Mutating a minibinder against the ribonuclease VapC

The target is a VapC ribonuclease from Gemmatimonadota bacteria, and the sequence used here may be a single domain of the protein. The binding site is a mostly helical surface on which hydrophobic side chains lie among lysines and arginines. All structures and effects described here are unverified predictions from a structural model, not measurements.

Target sequence: MILVDTSIVIEFARKPTMPVARVVLSRKPAVCGIVLAELYTGVRTDAERTDLEATLRLFGHVPIAEPVWELTGRVSGAMARRGTKIKFQDAAIAATAIHVGLPLWTRDSHFTWVHAEFPELVLFDESDT

Starting binder, 63 residues in three helices: DEEFDDEEEEEIAETLFKMLIKMFKNEEEEGNPDLKAMFETLISIYKNDPKEAIKIFLKYIRQ

Here is the predicted structure of the unmutated complex.
């Protein structure tokens, strides 16, 4: 199982491809509540919501456990002290991935900086089929 | 400890199939002729036997 961020869900909703479909079937991707909130925040029309909900049927769910919030603050604070402040939402996604021990699948290059500071965050490389 | 059971896998595979053929039809320029022929065949099968089309799709996508 792998954790995904908003960028992956949006990409697949707009332009599904065979390589991405193979990852979905082999790895069973999942979203946390932060990603769900971001996705629904971006919905502007009923058609977009219907497409999003169809896409979300492909994804499992990972709950954000209460201990994740302390780790979120540690990640967010460390990145800010480095001068590479990230969104609080991204810190929560990274902390969730670390806490549950899942690789994170993302198109957002900011997570490579989080990985450098927190090697416990493993980034999923889709070329590693 | 999560594995797809057979019904979950078929449901996910059908969802993936529907999304992929929607993109194939809308873009119409998929540059891979083998992929184009595969989807045309699967769409034809799907019209008469959706479960068989999905089983073939699953075999193809897994290699």
């Amino acid at each position: 199982m792998i954790l995904v961020d908003t960028s992956i869900v949006i990409e697949f909703a707009r332009k599904p491809t065979m390589p991405v479909a193979r990852v979905v079937l082999s790895r069973k991707p999942a979203v946390c509540g932060i990603v769900l909130a971001e996705l629904y925040t971006g919905v502007r029309t009923d058609a977009e919501r219907t497409d999003l909900e169809a896409t979300l049927r492909l994804f499992g769910h990972v709950p954000i456990a209460e201990p994740v919030w302390e780790l979120t603050g540690r990640v967010s604070g460390a990145m800010a002290r480095r001068g590479t402040k990230i969104k609080f939402q991204d810190a929560a996604i990274a902390a969730t991935a670390i806490h549950v021990g899942l690789p994170l699948w993302t198109r957002d290059s900011h997570f490579t900086w989080v990985h450098a500071e927190f090697p416990e965050l493993v980034l999923f490389d889709e070329s590693d089929t | 400890d999560e594995e797809f059971d057979d019904e979950e896998e078929e449901e996910i595979a059908e969802t993936l199939f529907k999304m992929l053929i929607k993109m194939f039809k809308n873009e119409e320029e998929e540059g891979n002729p083998d992929l184009k022929a595969m989807f045309e065949t699967l769409i034809s099968i799907y019209k008469n036997d959706p479960k068989e089309a999905i089983k073939i799709f699953l075999k193809y996508i897994r290699q």

In the starting complex, the binder's first helix lays L16 against target F12, A21, V24, L25 and L58. Binder M19, L20 and M23 follow along the same helix and meet the target loop around P16. From the third helix, binder I61 rests on target M18, A21, R22 and L25. Each mutant is compared with the baseline, the best design so far, which at first is this starting sequence.

The sequence containing L16H and F57Y is predicted to bind the target more loosely. The model cannot place this mutant reliably, so only the old contacts offer a clue. Binder L16 sits among hydrophobic target residues, whereas binder F57, in the third helix, only grazes target M18. A polar histidine in such oily surroundings is the likelier cause, although the mutations are not tested separately. Neither is kept.

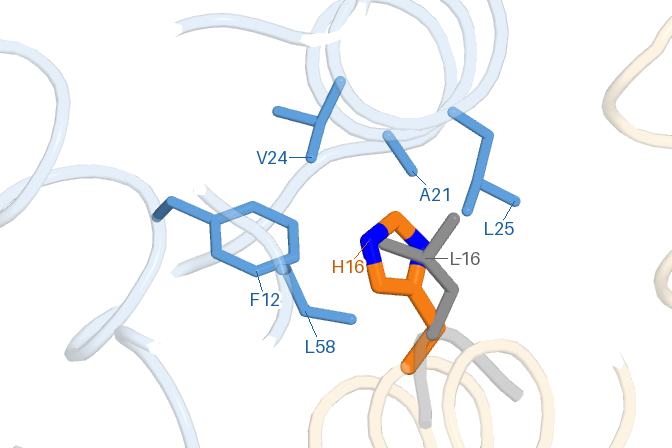
Binder L16H beside target F12, A21, V24, L25 and L58, with the old side chain in gray, the new one in orange and target residues in blue. Each close-up shows one of several predicted models, with close polar atoms joined by dashes; the discussion ignores those that don't recur across predictions.

Binding-wise, the L20F variant is predicted to be improved. Leucine at this first-helix position touches target P16 and T17, and phenylalanine keeps both while reaching target M18 and A21. The broader ring plausibly covers more nonpolar surface. Elsewhere, binder I12 settles against target L25 and L58, and binder E2 trades its salt bridge with target K28 for a backbone hydrogen bond. Binder L16 leaves target V24, and binder F39 leaves target M18. L20F enters the baseline.

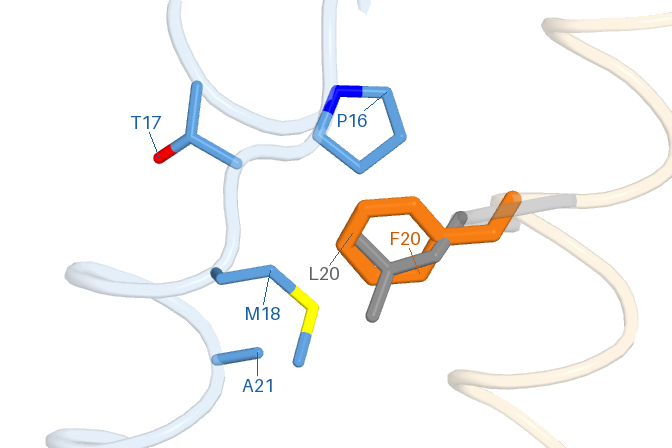
Binder L20F with target P16, T17, M18 and A21.

The variant with F20H and E28Q is expected to bind far less strongly. No dependable bound structure emerges. Binder E28 lies in a loop with no lasting target contact, so suspicion falls on the loss of F20 and its packing from target P16 to A21. Histidine is also a flat ring, but a smaller and more polar one, which may suit that surface poorly. Both mutations are dropped.

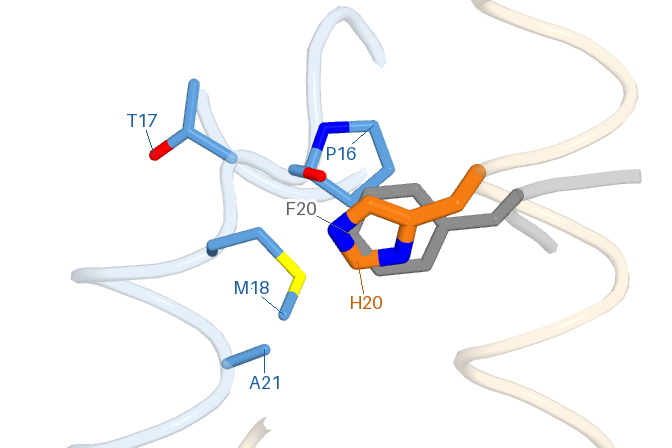
Binder F20H with target P16, T17, M18 and A21.

Next comes E9W, and this mutant is predicted to bind much more weakly than the baseline. Binder E9, in the first helix, only brushes target L25, and the tryptophan mutant has no trustworthy placement. So slight a contact does not explain so large a loss. The glutamate stays.

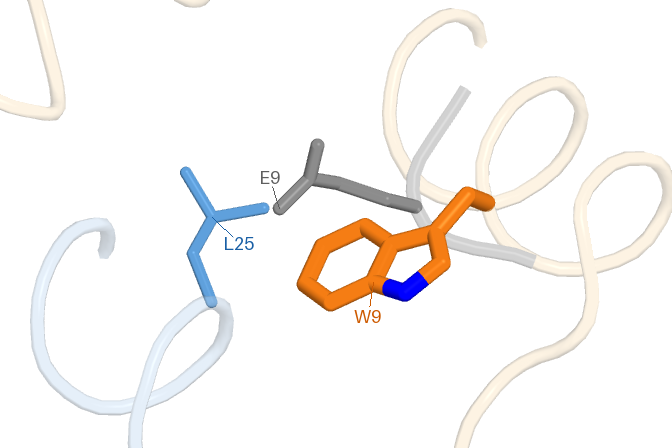
Binder E9W near target L25.

The sequence containing F4Y binds the target more tightly in the model. Binder F4, in the loop before the first helix, lies against target L25 and K28. Tyrosine preserves that packing and adds a hydrogen bond to the backbone of target V24, while binder E2 loses its hydrogen bond to target K28. The gain probably comes from the hydroxyl, which finds a polar partner while the ring keeps its contacts. F4Y joins L20F in the baseline.

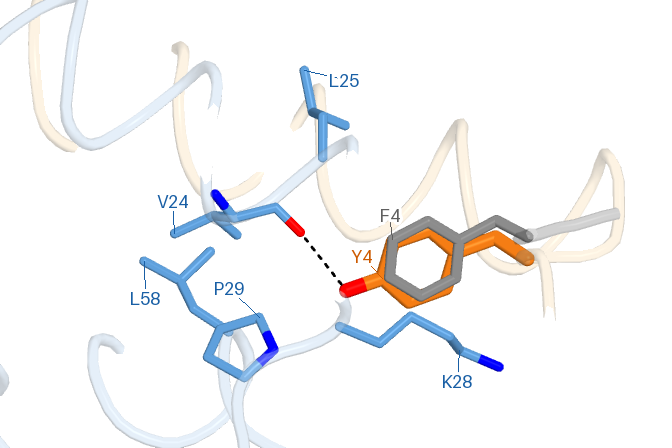
Binder F4Y among target V24, L25, K28, P29 and L58.

Predicted binding of the E2K variant is essentially unchanged. Binder E2, near the start of the chain, has only glancing contact with target M1 and K28, and lysine makes no persistent contact. Its neighbor E3 picks up a hydrogen bond to the backbone of target M1 and contacts with target R27 and K28. This end of the binder seems able to rearrange at little cost. E2K is not carried forward.

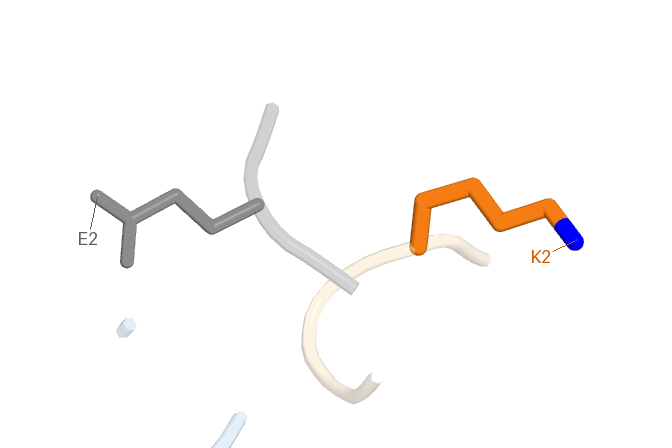
Binder E2K, with the old binder laid onto the new pose and no target residue close enough to draw.

The variant carrying L16I and M23Y is expected to bind more strongly. Both positions are in the first helix. Isoleucine retains target F12, A21 and L58 but gives up L25, while tyrosine meets target K15 and P16 just as methionine does. Binder E9 gains contact with target L25, but the Y4 hydrogen bond disappears, as do the contacts of binder M19 with target T55 and binder F20 with target A21. An aromatic ring can stack well against proline, which might favor Y23, yet the contacts do not clearly explain the gain and neither mutation can be credited alone. Both enter the baseline.

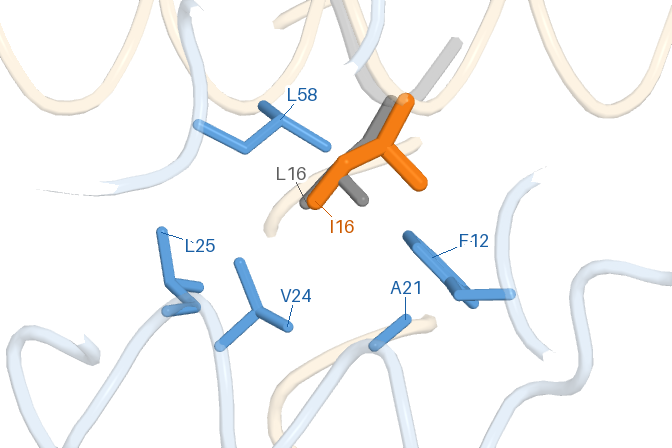
Binder L16I with target F12, A21, V24, L25 and L58.

With F20M, the computed binding is weaker than that of the baseline. Methionine touches the same target residues as phenylalanine does here: P16, T17 and M18. Around it, binder M19 gains target T55 and binder I61 gains target A21, while binder E9, I16 and F57 lose target L25, A21 and M18, respectively. A flexible chain may cover this patch less effectively than a broad, rigid, nonpolar ring, which also fits the advantage of phenylalanine over leucine. F20 stays.

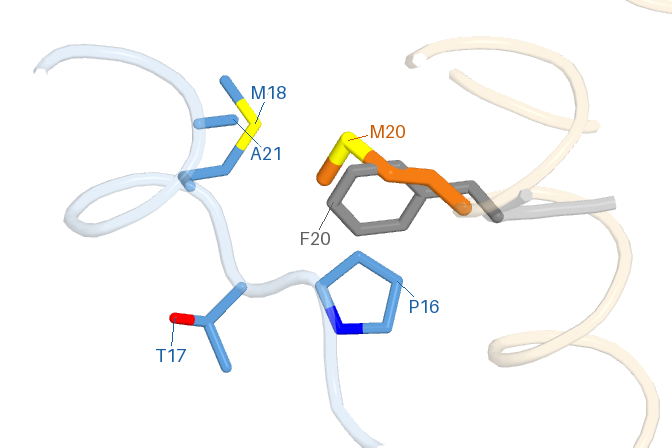
Binder F20M with target P16, T17, M18 and A21.

The sequence containing I16L and L58K is predicted to bind the target more tightly. The restored leucine adds target V24 to the contacts of isoleucine. In the third helix, binder K58 lies against target L25 as the leucine before it does, presumably through the hydrocarbon part of its side chain. The Y4 hydrogen bond returns, along with the contacts of binder M19 with target T55 and binder F20 with target A21, while binder E9 and I12 part from target L25. Leucine may seat the helix better, and lysine may suit a partly exposed position, but their shares cannot be separated. Both are kept, and Y23 remains.

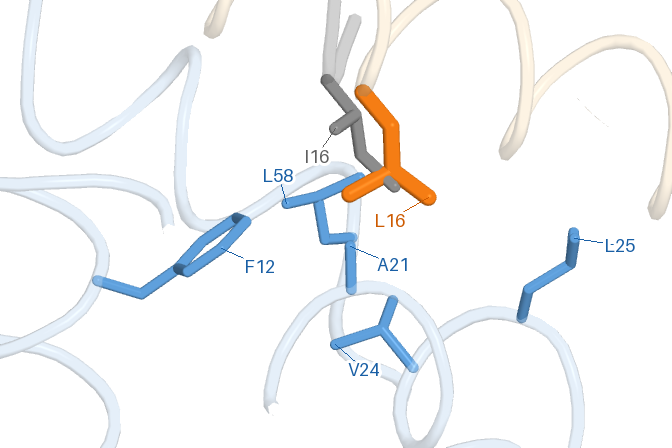
Binder I16L with target F12, A21, V24, L25 and L58.

In terms of modelled binding, the variant with D1S and K47Q is about the same. Binder D1 has no stable contact, and serine only skims target M1. Position 47, in the binder's second helix, does not engage the target as either lysine or glutamine. The baseline is left as it is.

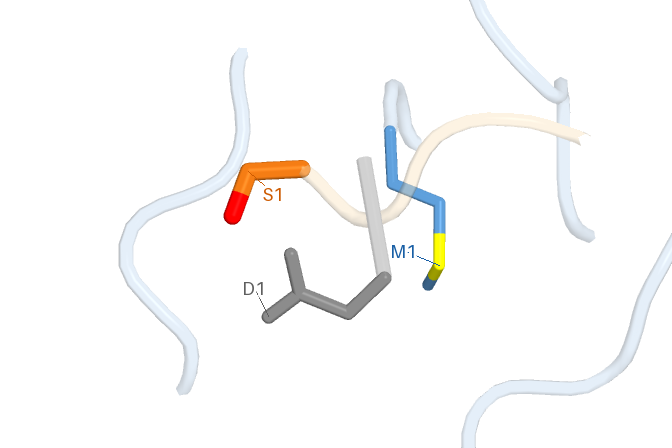
Binder D1S near target M1, with the old binder laid onto the new pose.

The I12N variant is expected to bind far less strongly. Both side chains at this first-helix position touch target L58. The other shifts are modest, with binder E9 and L16 gaining target L25 and binder K58 losing it. The likely explanation is chemical: an asparagine amide gives up hydrogen bonds to water when it lies against leucine, and receives none in return. A contact can therefore persist while becoming much less favorable. I12 is retained.

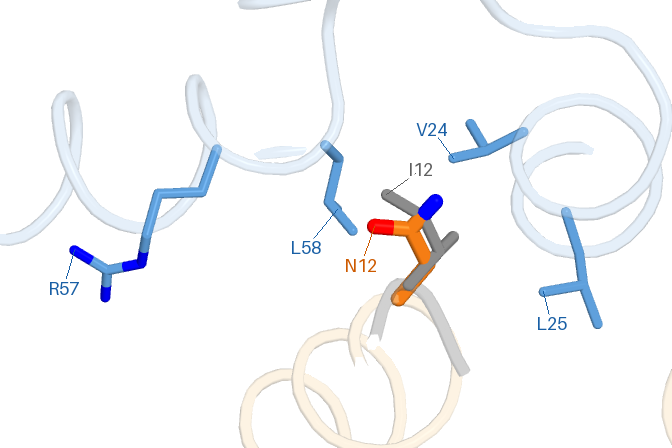
Binder I12N with target V24, L25, R57 and L58.

The next mutant, D34E, is predicted to bind about as strongly as the baseline. Neither side chain at this second-helix position makes lasting contact with the target, and the mutation preserves the charge while adding just one carbon. It is not adopted.

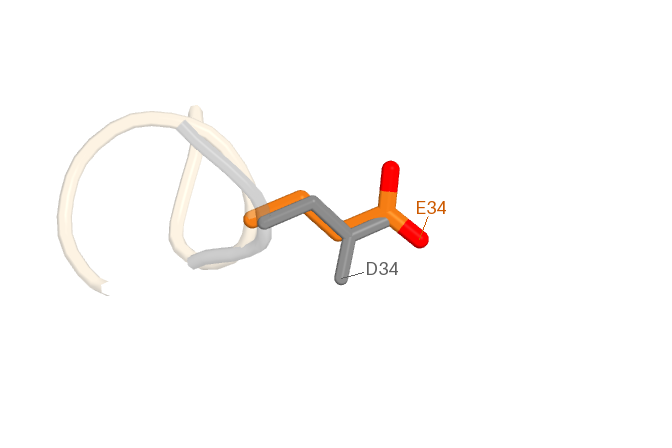
Binder D34E, with no target residue near enough to be shown.

The sequence containing E9L and T15I binds the target more loosely in the model. Leucine at binder position 9 only grazes target L25, as glutamate does. Further along the first helix, isoleucine keeps the threonine's contact with target L58 and adds target R57. Target L25 also gains binder L16 and loses binder K58. These contacts give no clear reason for the decline, and both mutations are set aside.

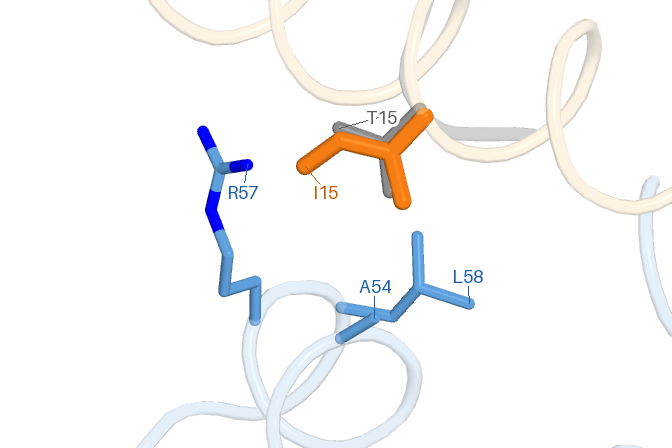
Binder T15I with target A54, R57 and L58.

Binding-wise, the E2D variant is predicted to be unchanged. Where glutamate lightly touches target M1 and K28, aspartate rests against target M1 and hydrogen bonds to its backbone. A bond near the ends of both chains probably competes with water and restrains otherwise mobile residues, leaving little net benefit. The baseline keeps E2.

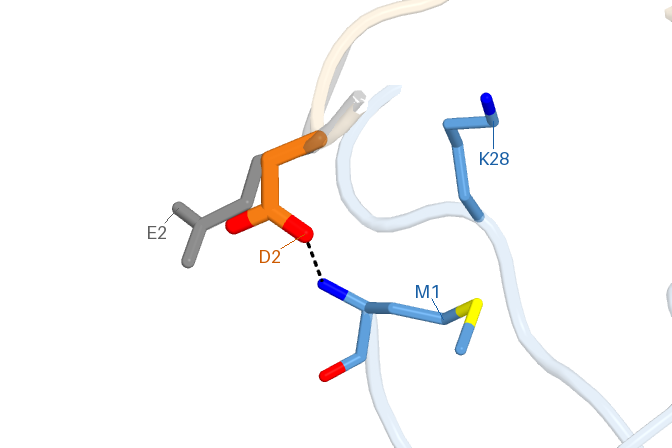
Binder E2D with target M1 and K28.

The variant with L16R and M19I is expected to bind much less strongly. The model finds no convincing way to seat it. In the baseline, binder L16 and M19 both press on target F12 and L58, with L16 also reaching target A21 and V24, and M19 reaching target T55. Arginine would bring a charge into this hydrophobic cluster, and isoleucine is shorter and stiffer than methionine. Either could do damage, and neither is kept.

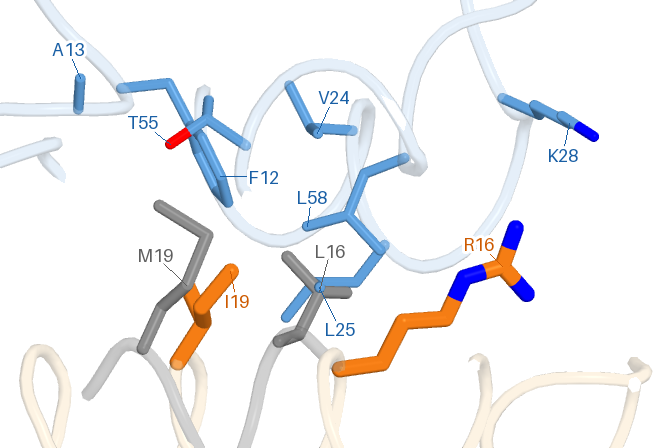
Binder L16R and M19I with target F12, A13, V24, L25, K28, T55 and L58.

With I61V and Q63E, the binder is computed to hold the target about as strongly as the baseline. Valine, though smaller, preserves the third-helix contacts with target M18, A21, R22 and L25. At the binder's tail, glutamine and glutamate alike only brush target R22, so the added negative charge yields no salt bridge. The baseline does not change.

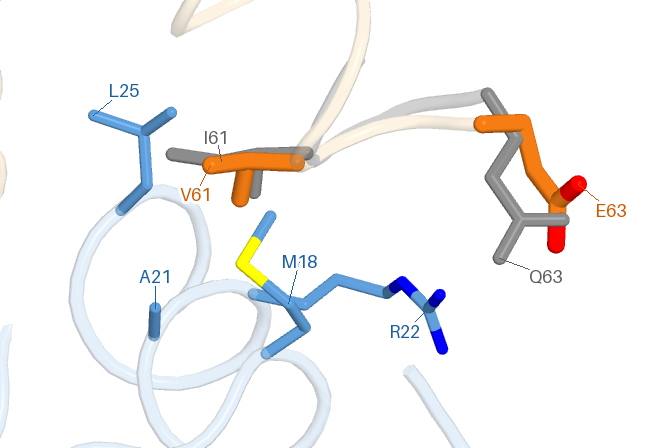
Binder I61V and Q63E with target M18, A21, R22 and L25.

The sequence containing L16Y and L35A is predicted to bind the target far more loosely. Its position on the target is too uncertain to give new contacts. Tyrosine may be too bulky and polar for the space that binder L16 fills between target F12, A21, V24 and L58. Alanine, meanwhile, removes most of a second-helix side chain that touches target M18. The loss could come from either or both, and both are discarded.

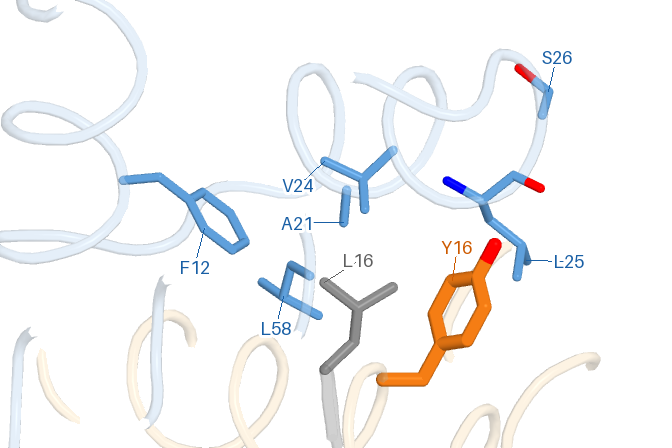
Binder L16Y laid onto the earlier design's pose, with target F12, A21, V24, L25, S26 and L58.

Predicted binding of the variant with T15I alone is about unchanged. Isoleucine again adds target R57 to the existing contact with target L58, without evident benefit. Because the same baseline fares worse when T15I is paired with E9L, that earlier loss probably traces to E9L, alone or in combination. T15 stays.

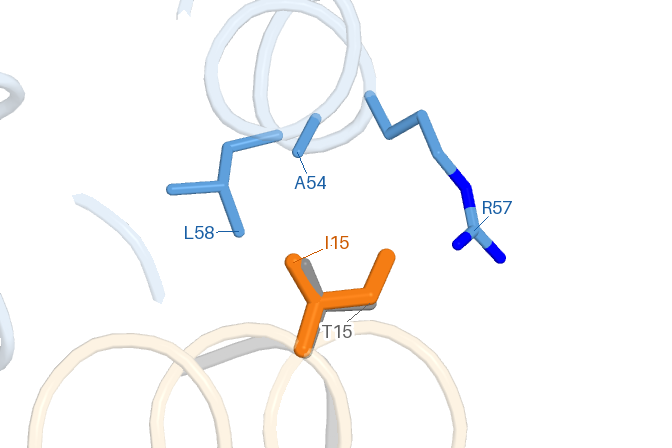
Binder T15I beside target A54, R57 and L58.

The best design overall carries F4Y, L20F, M23Y and L58K, with position 16 back at its original leucine. It is predicted to bind far better than the starting sequence, and its interface is modelled with confidence.

Final binder: DEEYDDEEEEEIAETLFKMFIKYFKNEEEEGNPDLKAMFETLISIYKNDPKEAIKIFKKYIRQ

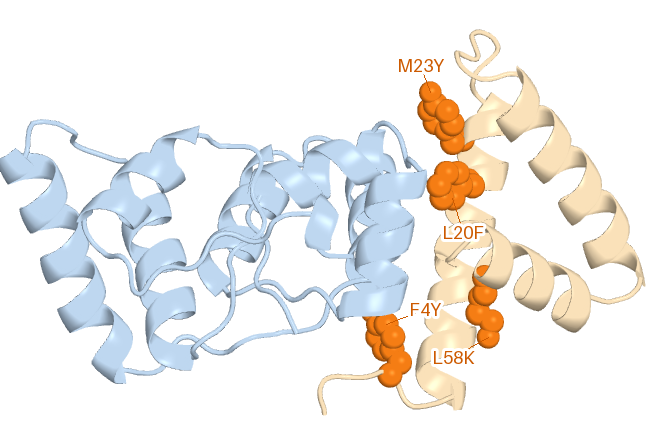
The whole final complex, with the target in pale blue, the binder in pale orange and the side chains that differ from the start as orange spheres.

Against this target, the predictions favor a hydrophobic face on the binder's first helix. Binder I12, L16 and M19 together cover the patch around target F12 and L58. Position 16 appears to want a medium-sized aliphatic side chain: leucine and isoleucine both occur in improved designs, whereas histidine, arginine and tyrosine occur only in poorer ones, each alongside another mutation. At binder position 20, phenylalanine is favored over leucine and methionine for covering target P16, T17, M18 and A21.

Around that core, the predictions favor tyrosine at binder position 4, where it combines packing with a hydrogen bond to the backbone of target V24. Binder Y23 on target K15 and P16, and binder K58 on target L25, belong to the best design, though neither is tested alone. Binder L35, Y60 and I61 gather around target M18, and valine appears acceptable at position 61. The final model also has binder R62 against target L25 and a salt bridge from binder K22 to target D51.

The predictions argue against polar or charged side chains in the hydrophobic core, and against replacing binder E9 with tryptophan or, less certainly, leucine, even though it scarcely meets the target. Mutations at the very ends of the binder, or at second-helix positions that do not touch the target, leave predicted binding about where it is.